# Side-chain edits in a minibinder against a bacterial nucleotidyl transferase domain protein

The target is a bacterial polymerase nucleotidyl transferase domain-containing protein.

Target sequence: MAIQAFILEQREALAELCRRAHARRLDVFGSAVRDDFSEASSDLDFLVELEAAQPADYAEHYFVLKEGLEQLFHRPVDLLTQAALKNPYLRSQVEAERKTVYVA

Starting binder sequence: NSVYLSYESFLQMLVEIEESPNVKTPSDLLKIMSKYLPIEEIIAIFKIILNYLKRKGKKKSDKEAVEEIKKILKELEEKKKKQQ

Here is the predicted structure of the unmutated complex.
Amino acid sequence: MAIQAFILEQREALAELCRRAHARRLDVFGSAVRDDFSEASSDLDFLVELEAAQPADYAEHYFVLKEGLEQLFHRPVDLLTQAALKNPYLRSQVEAERKTVYVA
Amino acid sequence: NSVYLSYESFLQMLVEIEESPNVKTPSDLLKIMSKYLPIEEIIAIFKIILNYLKRKGKKKSDKEAVEEIKKILKELEEKKKKQQ
Repeated sequence: MAIQAFILEQREALAELCRRAHARRLDVFGSAVRDDFSEASSDLDFLVELEAAQPADYAEHYFVLKEGLEQLFHRPVDLLTQAALKNPYLRSQVEAERKTVYVA
Repeated sequence: NSVYLSYESFLQMLVEIEESPNVKTPSDLLKIMSKYLPIEEIIAIFKIILNYLKRKGKKKSDKEAVEEIKKILKELEEKKKKQQ
């Protein structure tokens, strides 16, 4: 499995966005790392580890990142946090596919 | 009364939100957040969601959520005033 080239081409913009959103790590998974990606219709799937002092800061950082990713790639983004990985079925899929695109 | 919530308690709230198949509306989210967060944090979070949906939400369900969040915020602000 390999990350789609159009995502890798934006690595510097991704890093700047992640710093603004206080992300410690951003991974991509789903169709963007599989052979079934459709440029016309596929959403992007990301997993993030965020830093925040308070819950409202966490929410702010989440939506800064989600909106920034949607603007950068011009398509809907599913942005999951580490809490999503408590679901064992989702964790199983994500851990098999995830590829890191940013680490702080 | 803004009190820092432990990181573990905050993660438990997020887990409950994701694992609850019936979280469909802002009111469902409010019920969960009320278990974990003080009113000030809930207000702040709903303001953030409201601003996002007003910019990005084009679906009928998004517009319905916007109106429900406005109602929730009005009620929470009134409740906060009475407690102070």

All structures and changes in binding described here are computed predictions, not measurements.

## Round 1

Editing binder Leu14 to Lys, Leu37 to Val and Arg55 to Asn is predicted to be deleterious. In the starting design, Leu14 rests on target Tyr58 and Ala83, Leu37 meets target Pro55, and Arg55 forms a salt bridge with target Glu67. The variant cannot be placed reliably. A charge in a nonpolar contact, a shorter side chain or the missing salt bridge could each be responsible.

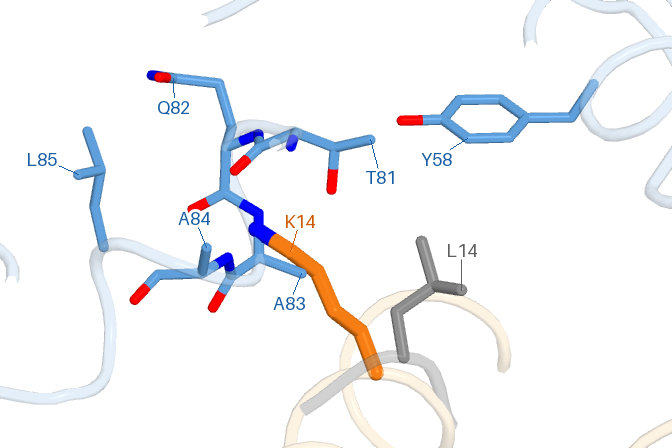
Leu14 to Lys, overlaid on the earlier pose, with the old side chain gray, the new one orange, and target residues including Tyr58 and Ala83 blue. The close-ups each come from a single predicted structure, whose polar contacts are dashed; the description keeps to bonds found in a majority of the models.

## Round 2

Changing binder Phe10 to Tyr, Ala44 to Met and Ile48 to Tyr gives a design inferior to the start by the score. Phe10 lies against target Pro55 and Tyr58, Ala44 grazes target Ala56, and Ile48 covers target Ala59, Glu60 and Phe63. All three replacements are larger, so crowding is plausible, although no dependable model of the complex emerges.

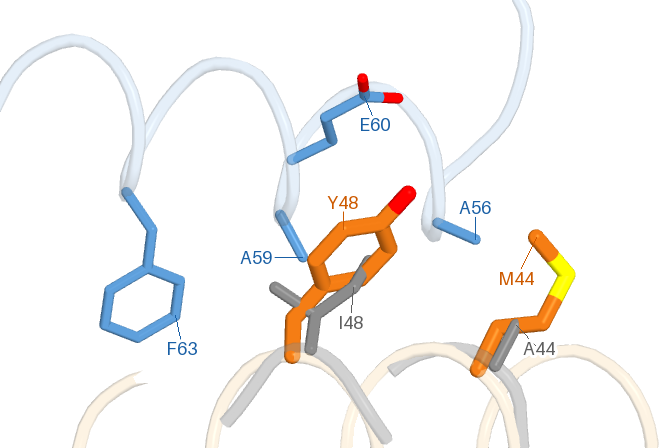
Ile48 to Tyr and Ala44 to Met, beside target Ala56, Ala59, Glu60 and Phe63.

## Round 3

Glu41 to Asp, in the binder's third helix, is predicted to be neutral. Glutamate hydrogen-bonds to the backbone of target Ala56, whereas the shorter aspartate only brushes target Pro55. That bond therefore seems to contribute little. The starting design is retained.

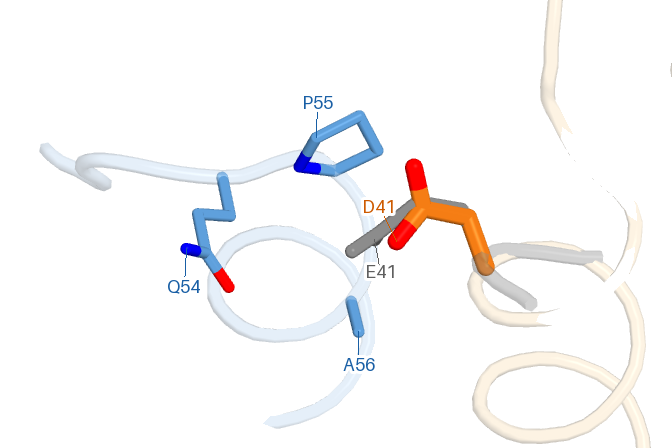
Glu41 to Asp, near target Gln54, Pro55 and Ala56.

## Round 4

Binder Ile49 to Met is predicted to be beneficial and is carried forward. Both side chains reach from the third helix to target Phe63, but flexible, unbranched methionine may fit the ring better. Nearby, binder Arg55 now lies against target Glu67, while binder Lys56 leaves that residue and approaches the like-charged target Lys66.

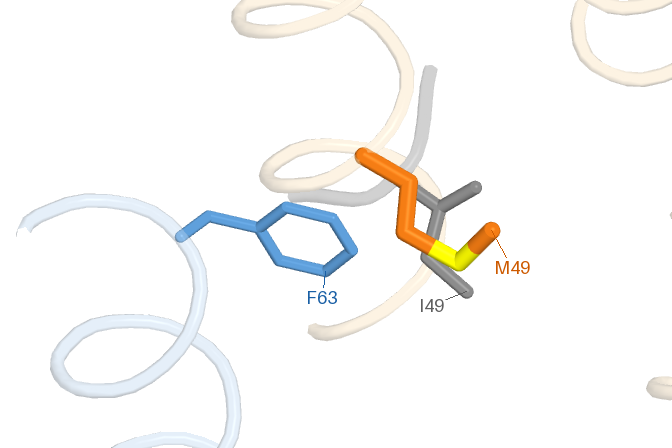
Ile49 to Met, with target Phe63.

## Round 5

With binder Glu41 changed to Met, the variant is far inferior by the score to the best design so far. Methionine cannot reproduce the hydrogen bond to target Ala56, and the binding mode becomes uncertain. Since aspartate gave up that bond without penalty, the likelier cause is the exchange of an acidic group for a hydrophobic one.

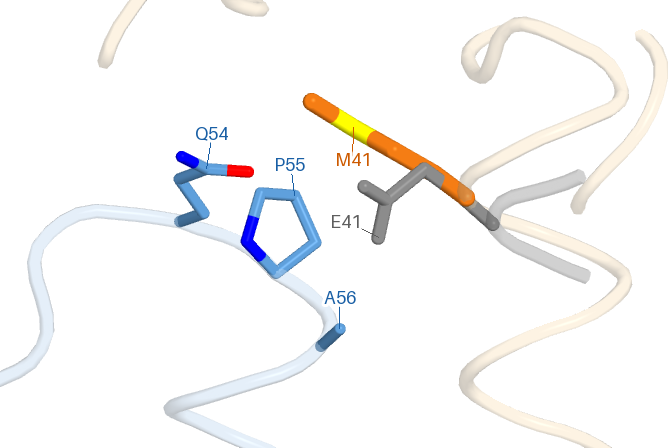
Glu41 to Met, near target Gln54, Pro55 and Ala56.

## Round 6

Together, binder Tyr52 to Ala, Arg55 to Lys and Lys56 to Arg are predicted to be strongly deleterious. Tyr52 spans target Phe63, Lys66 and Glu67 and hydrogen-bonds to target Glu70, while Arg55 and Lys56 pair with target Glu67 and Glu70, respectively. No reliable arrangement is found afterwards. Both positive charges survive, making the loss of tyrosine the natural suspect, though it is not tested alone.

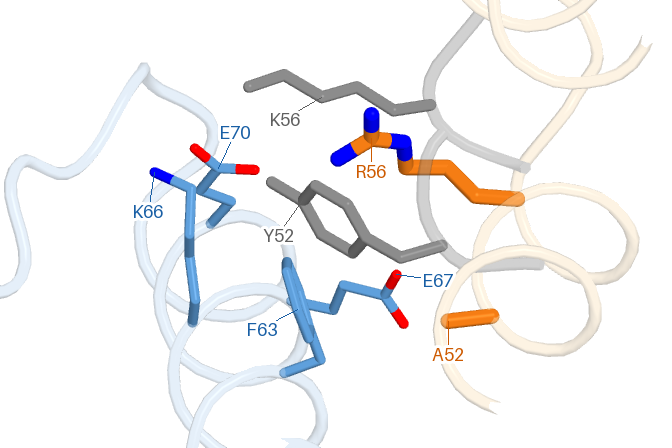
Tyr52 to Ala and Lys56 to Arg, with target Phe63, Lys66, Glu67 and Glu70.

## Round 7

Binder Ile48 to Met is inferior by the score. Isoleucine sits against Ala59, Glu60 and Phe63 on a target helix, and the variant has no well-defined placement. The longer methionine, favored one position along, may be harder to accommodate here.

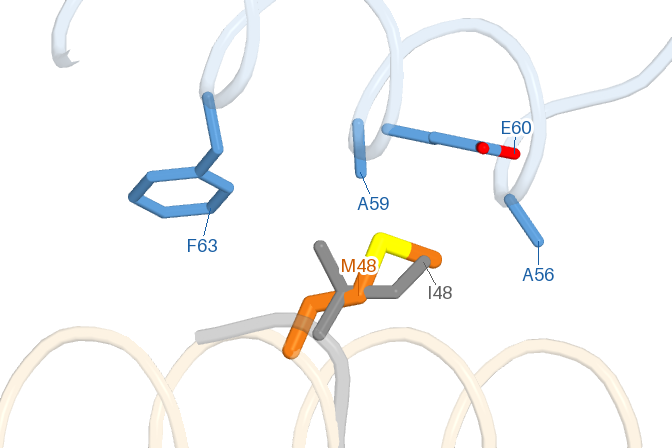
Ile48 to Met, beside target Ala56, Ala59, Glu60 and Phe63.

## Round 8

Shortening binder Ile45 to Val is predicted to be deleterious. This third-helix isoleucine contacts a nonpolar patch formed by target Pro55, Ala56 and Ala59. The new contacts cannot be assigned, but valine, one carbon smaller, probably covers these short side chains less well.

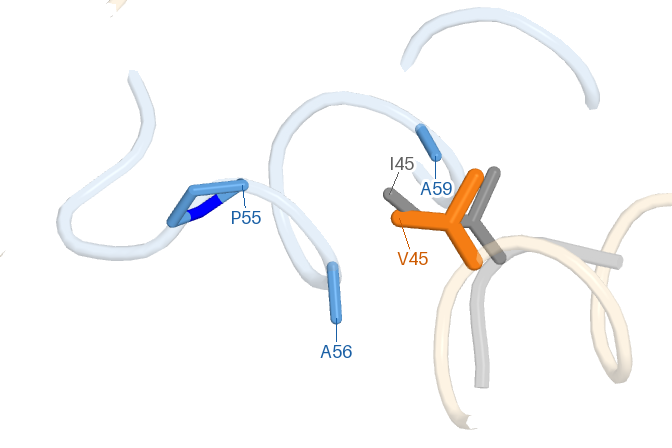
Ile45 to Val, with target Pro55, Ala56 and Ala59.

## Round 9

The combination of binder Glu18 to Ile, Glu41 to Tyr and Met49 to Ile is far inferior by the score. It removes the groups that hydrogen-bond to target Thr81 (from Glu18) and Ala56 (from Glu41), and undoes the favorable edit at target Phe63. The modelled complex is unreliable, and the three effects cannot be separated.

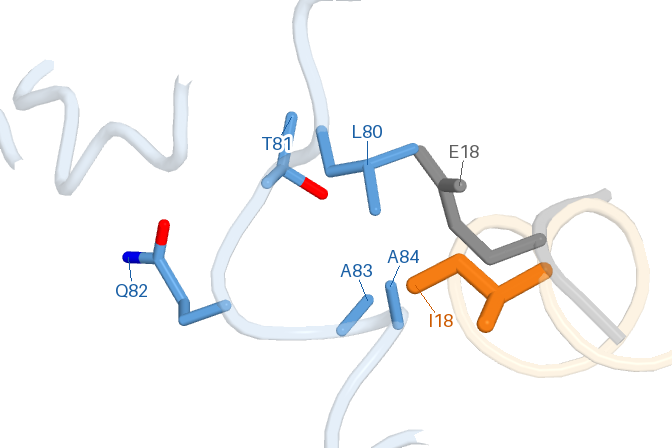
Glu18 to Ile, superimposed on the earlier pose, beside target Leu80 through Ala84.

## Round 10

Glu19 to Asn, in the binder's first helix, is superior by the score and joins Met49 in the best design so far. Glutamate only skims target Lys86 and Asn87, whereas asparagine hydrogen-bonds to the backbone of target Ala83. An amide can donate a hydrogen bond and a carboxylate cannot, which may explain the gain.

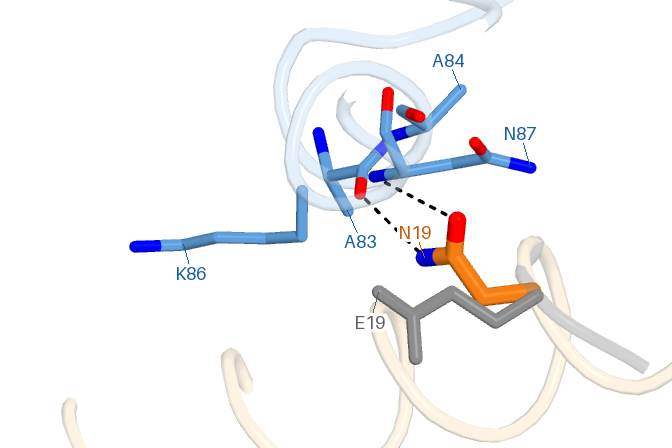
Glu19 to Asn, with target Ala83, Ala84, Lys86 and Asn87.

## Round 11

A strongly deleterious effect is predicted for binder Ala44 to Ile, Ile48 to Tyr and Tyr52 to Met. The first two add bulk opposite the target helix running through Ala56 and Phe63. The third removes both a ring that lies on that helix and the hydroxyl bonded to target Glu70. Crowding or lost contacts could be responsible, but no trustworthy structure distinguishes them.

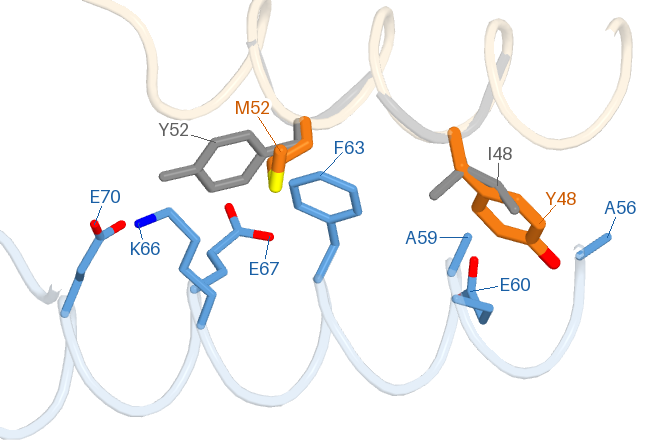
Ile48 to Tyr and Tyr52 to Met, overlaid on the earlier pose, with target residues including Ala59, Phe63 and Glu70.

## Round 12

Editing binder Val15 to Glu, Ala44 to Pro and Lys56 to Gln is predicted to be beneficial, and all three edits are kept. Position 15 gives up target Ala83 but stays against target Lys86, now with a complementary charge. Pro44 settles onto target Ala56, which alanine hardly reached, and Gln56 trades a glancing contact with target Glu70 for packing on target Glu67. Any of these may contribute. Meanwhile, binder Glu41 loses its hydrogen bond to target Ala56, again suggesting that it is dispensable.

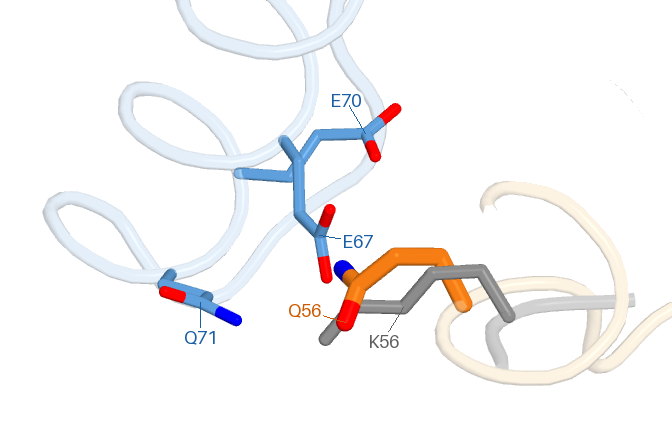
Lys56 to Gln, near target Glu67, Glu70 and Gln71.

## Round 13

By the score, binder Glu18 to Leu is far inferior. This first-helix glutamate lies against target Thr81 and Ala84, hydrogen-bonding to both backbones and to the threonine side chain. Leucine can make none of those bonds, and the binder's position becomes uncertain, suggesting that Glu18 is a polar anchor.

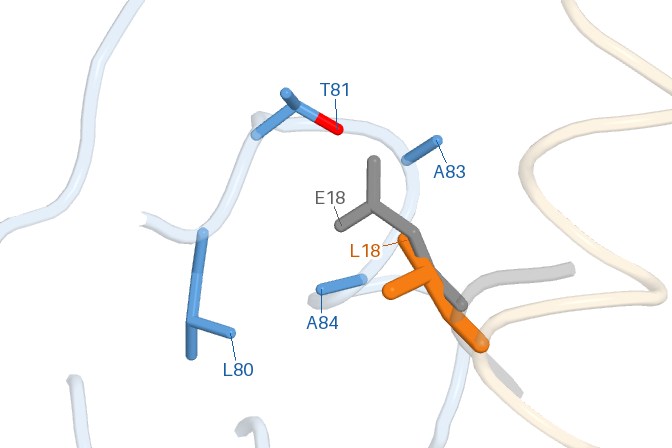
Glu18 to Leu, with target Leu80, Thr81, Ala83 and Ala84.

## Round 14

Binder Leu14 to Asn, Glu15 to Val and Asn19 to His are jointly predicted to be strongly deleterious. Asn14 keeps only marginal contact with target Tyr58, and His19 leans on target Asn87 without asparagine's bonds to the backbones of target Ala83 and Asn87. Val15 regains target Ala83, but binder Glu18 loses its packing and backbone bond at target Thr81. The first helix appears to loosen at several points.

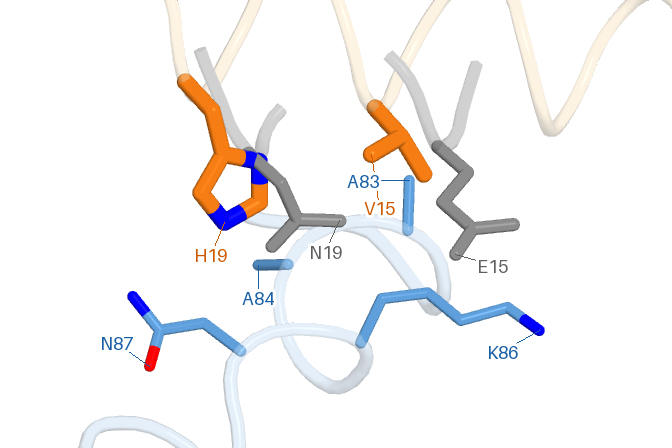
Asn19 to His and Glu15 to Val, beside target Ala83, Ala84, Lys86 and Asn87.

## Round 15

The prediction for Val3 to Glu, in the binder's N-terminal loop, is neutral, and the edit is not kept. Neither residue holds a stable contact with the target. Elsewhere, binder Gln56 gains a hydrogen bond to target Glu67 and binder Asn19 loses one to target Asn87, changes that may cancel.

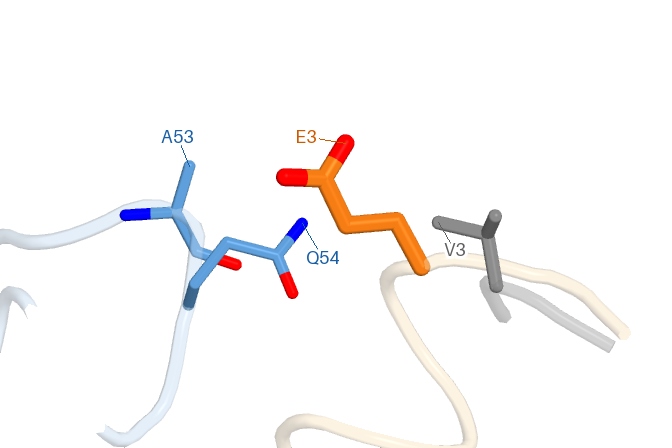
Val3 to Glu, with target Ala53 and Gln54.

## Round 16

Changing binder Glu8 to Pro, Glu41 to Asp and Ile48 to Thr gives a variant far superior by the score, which becomes the best design so far. Position 8 has no lasting target contact before or after, and position 41 still only grazes target Pro55. The smaller Thr48 retains target Phe63 but releases target Ala59 and Glu60.

The new contacts arise at unedited binder Val3, which forms a backbone-to-backbone hydrogen bond with target Ala52 and nestles against target Ala53 and Gln54. Proline may stiffen the loop in a suitable shape, or threonine may let the binder sit differently; the round isolates neither effect.

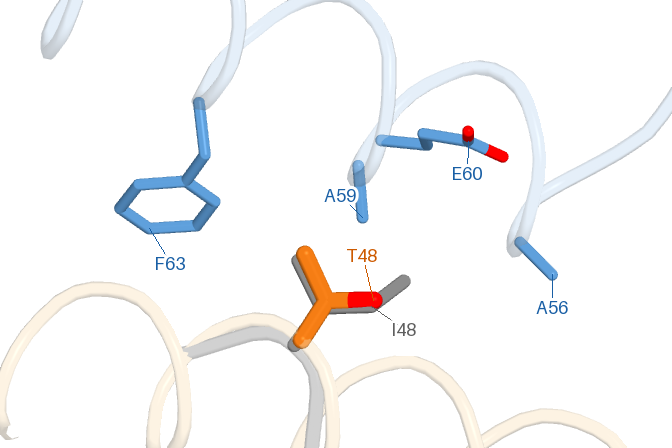
Ile48 to Thr, beside target Ala56, Ala59, Glu60 and Phe63.

## Round 17

Phe10 to Leu, in the binder's first helix, is predicted to be deleterious. Leucine still meets target Pro55 and Tyr58, though perhaps less fully than a flat aromatic ring. The loop contacts also shift: binder Val3 leaves target Pro55 for target Tyr58, to which binder Tyr4 now hydrogen-bonds. These additions apparently do not compensate.

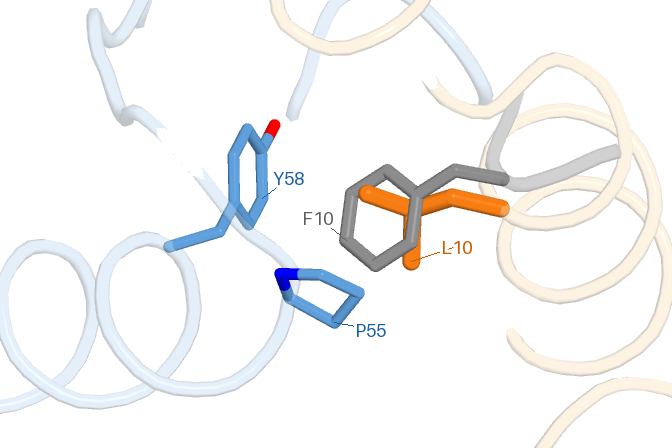
Phe10 to Leu, with target Pro55 and Tyr58.

## Round 18

Binder Tyr7 to Phe is far inferior by the score. Tyrosine rests on target Pro55, whereas phenylalanine makes no persistent contact. Binder Val3 also loses its backbone bond to target Ala52 and its packing on target Gln54 and Pro55. The hydroxyl may help organize the loop, but the contacts do not show how.

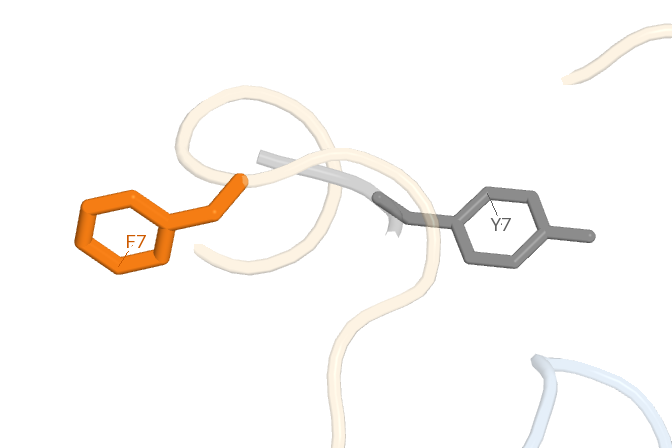
Tyr7 to Phe, with the old binder overlaid on the new pose and no target residue near enough to draw.

## Round 19

Editing binder Glu15 to Val, Asn19 to Glu and Asp41 to Tyr is predicted to be strongly deleterious. Val15 preserves packing on target Ala83 and Lys86 but cannot form glutamate's salt bridge with that lysine. Glu19 lacks the bond to the target Ala83 backbone, and Tyr41 loses even a light touch on target Pro55. Added contacts from binder Val3 and Tyr4 to target Tyr58, and from binder Leu14 to target Ala83, seem unable to offset the polar losses.

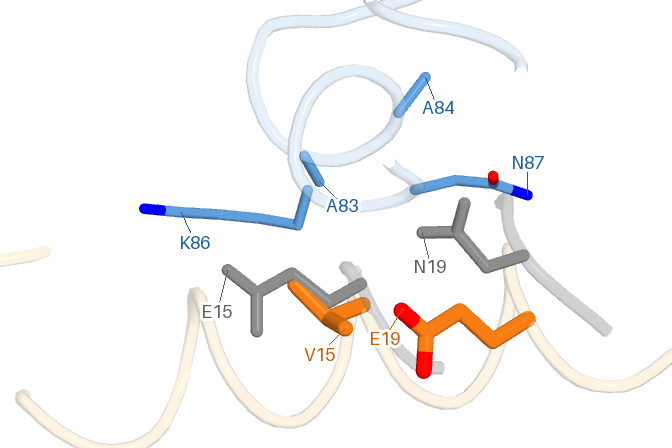
Glu15 to Val and Asn19 to Glu, near target Ala83, Ala84, Lys86 and Asn87.

## The final design and what the predictions favor

The best design overall comes from round 16 and is far superior to the start by the score. It carries Glu8 to Pro, Val15 to Glu, Glu19 to Asn, Glu41 to Asp, Ala44 to Pro, Ile48 to Thr, Ile49 to Met and Lys56 to Gln, and its interface is modelled with confidence.

Final binder sequence: NSVYLSYPSFLQMLEEIENSPNVKTPSDLLKIMSKYLPIEDIIPIFKTMLNYLKRQGKKKSDKEAVEEIKKILKELEEKKKKQQ

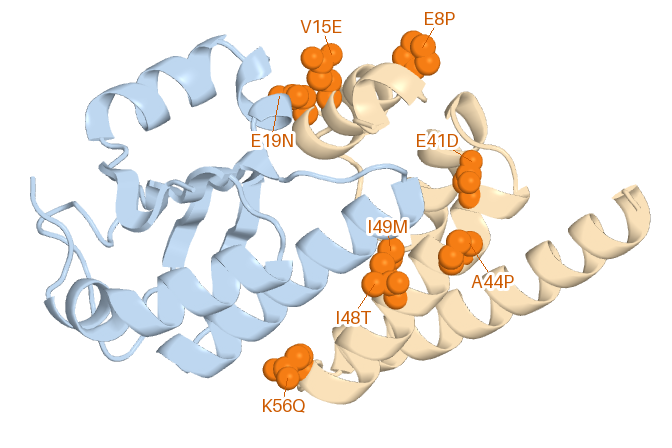
The final complex, with the target pale blue, the binder pale orange and side chains that differ from the start as orange spheres.

The predictions favor closely fitted nonpolar cover over target Pro55, Ala56, Tyr58, Ala59 and Phe63. In the binder, single edits support phenylalanine at 10, isoleucine at 45 and methionine at 49, while Leu14, Leu37, Pro44 and a compact Thr48 have support only from combinations. Beside this core, they favor a binder loop with tyrosine at 7, in which Val3 pairs with the backbone of target Ala52.

Polar contacts flank the core. On one side, the predictions favor binder Glu18 bonded to target Thr81, binder Asn19 bonded to the target Ala83 backbone and, less certainly, binder Glu15 paired with target Lys86. On the other, binder Tyr52, Arg55 and Gln56 engage the acidic target Glu67 and Glu70, though none is tested alone.

The binder edits to avoid, by these predictions, are hydrophobic replacements for the acids at 18 and 41, long or bulky side chains at 48, trimming Phe10 or Ile45, removing the Tyr7 hydroxyl and, probably, giving up Tyr52.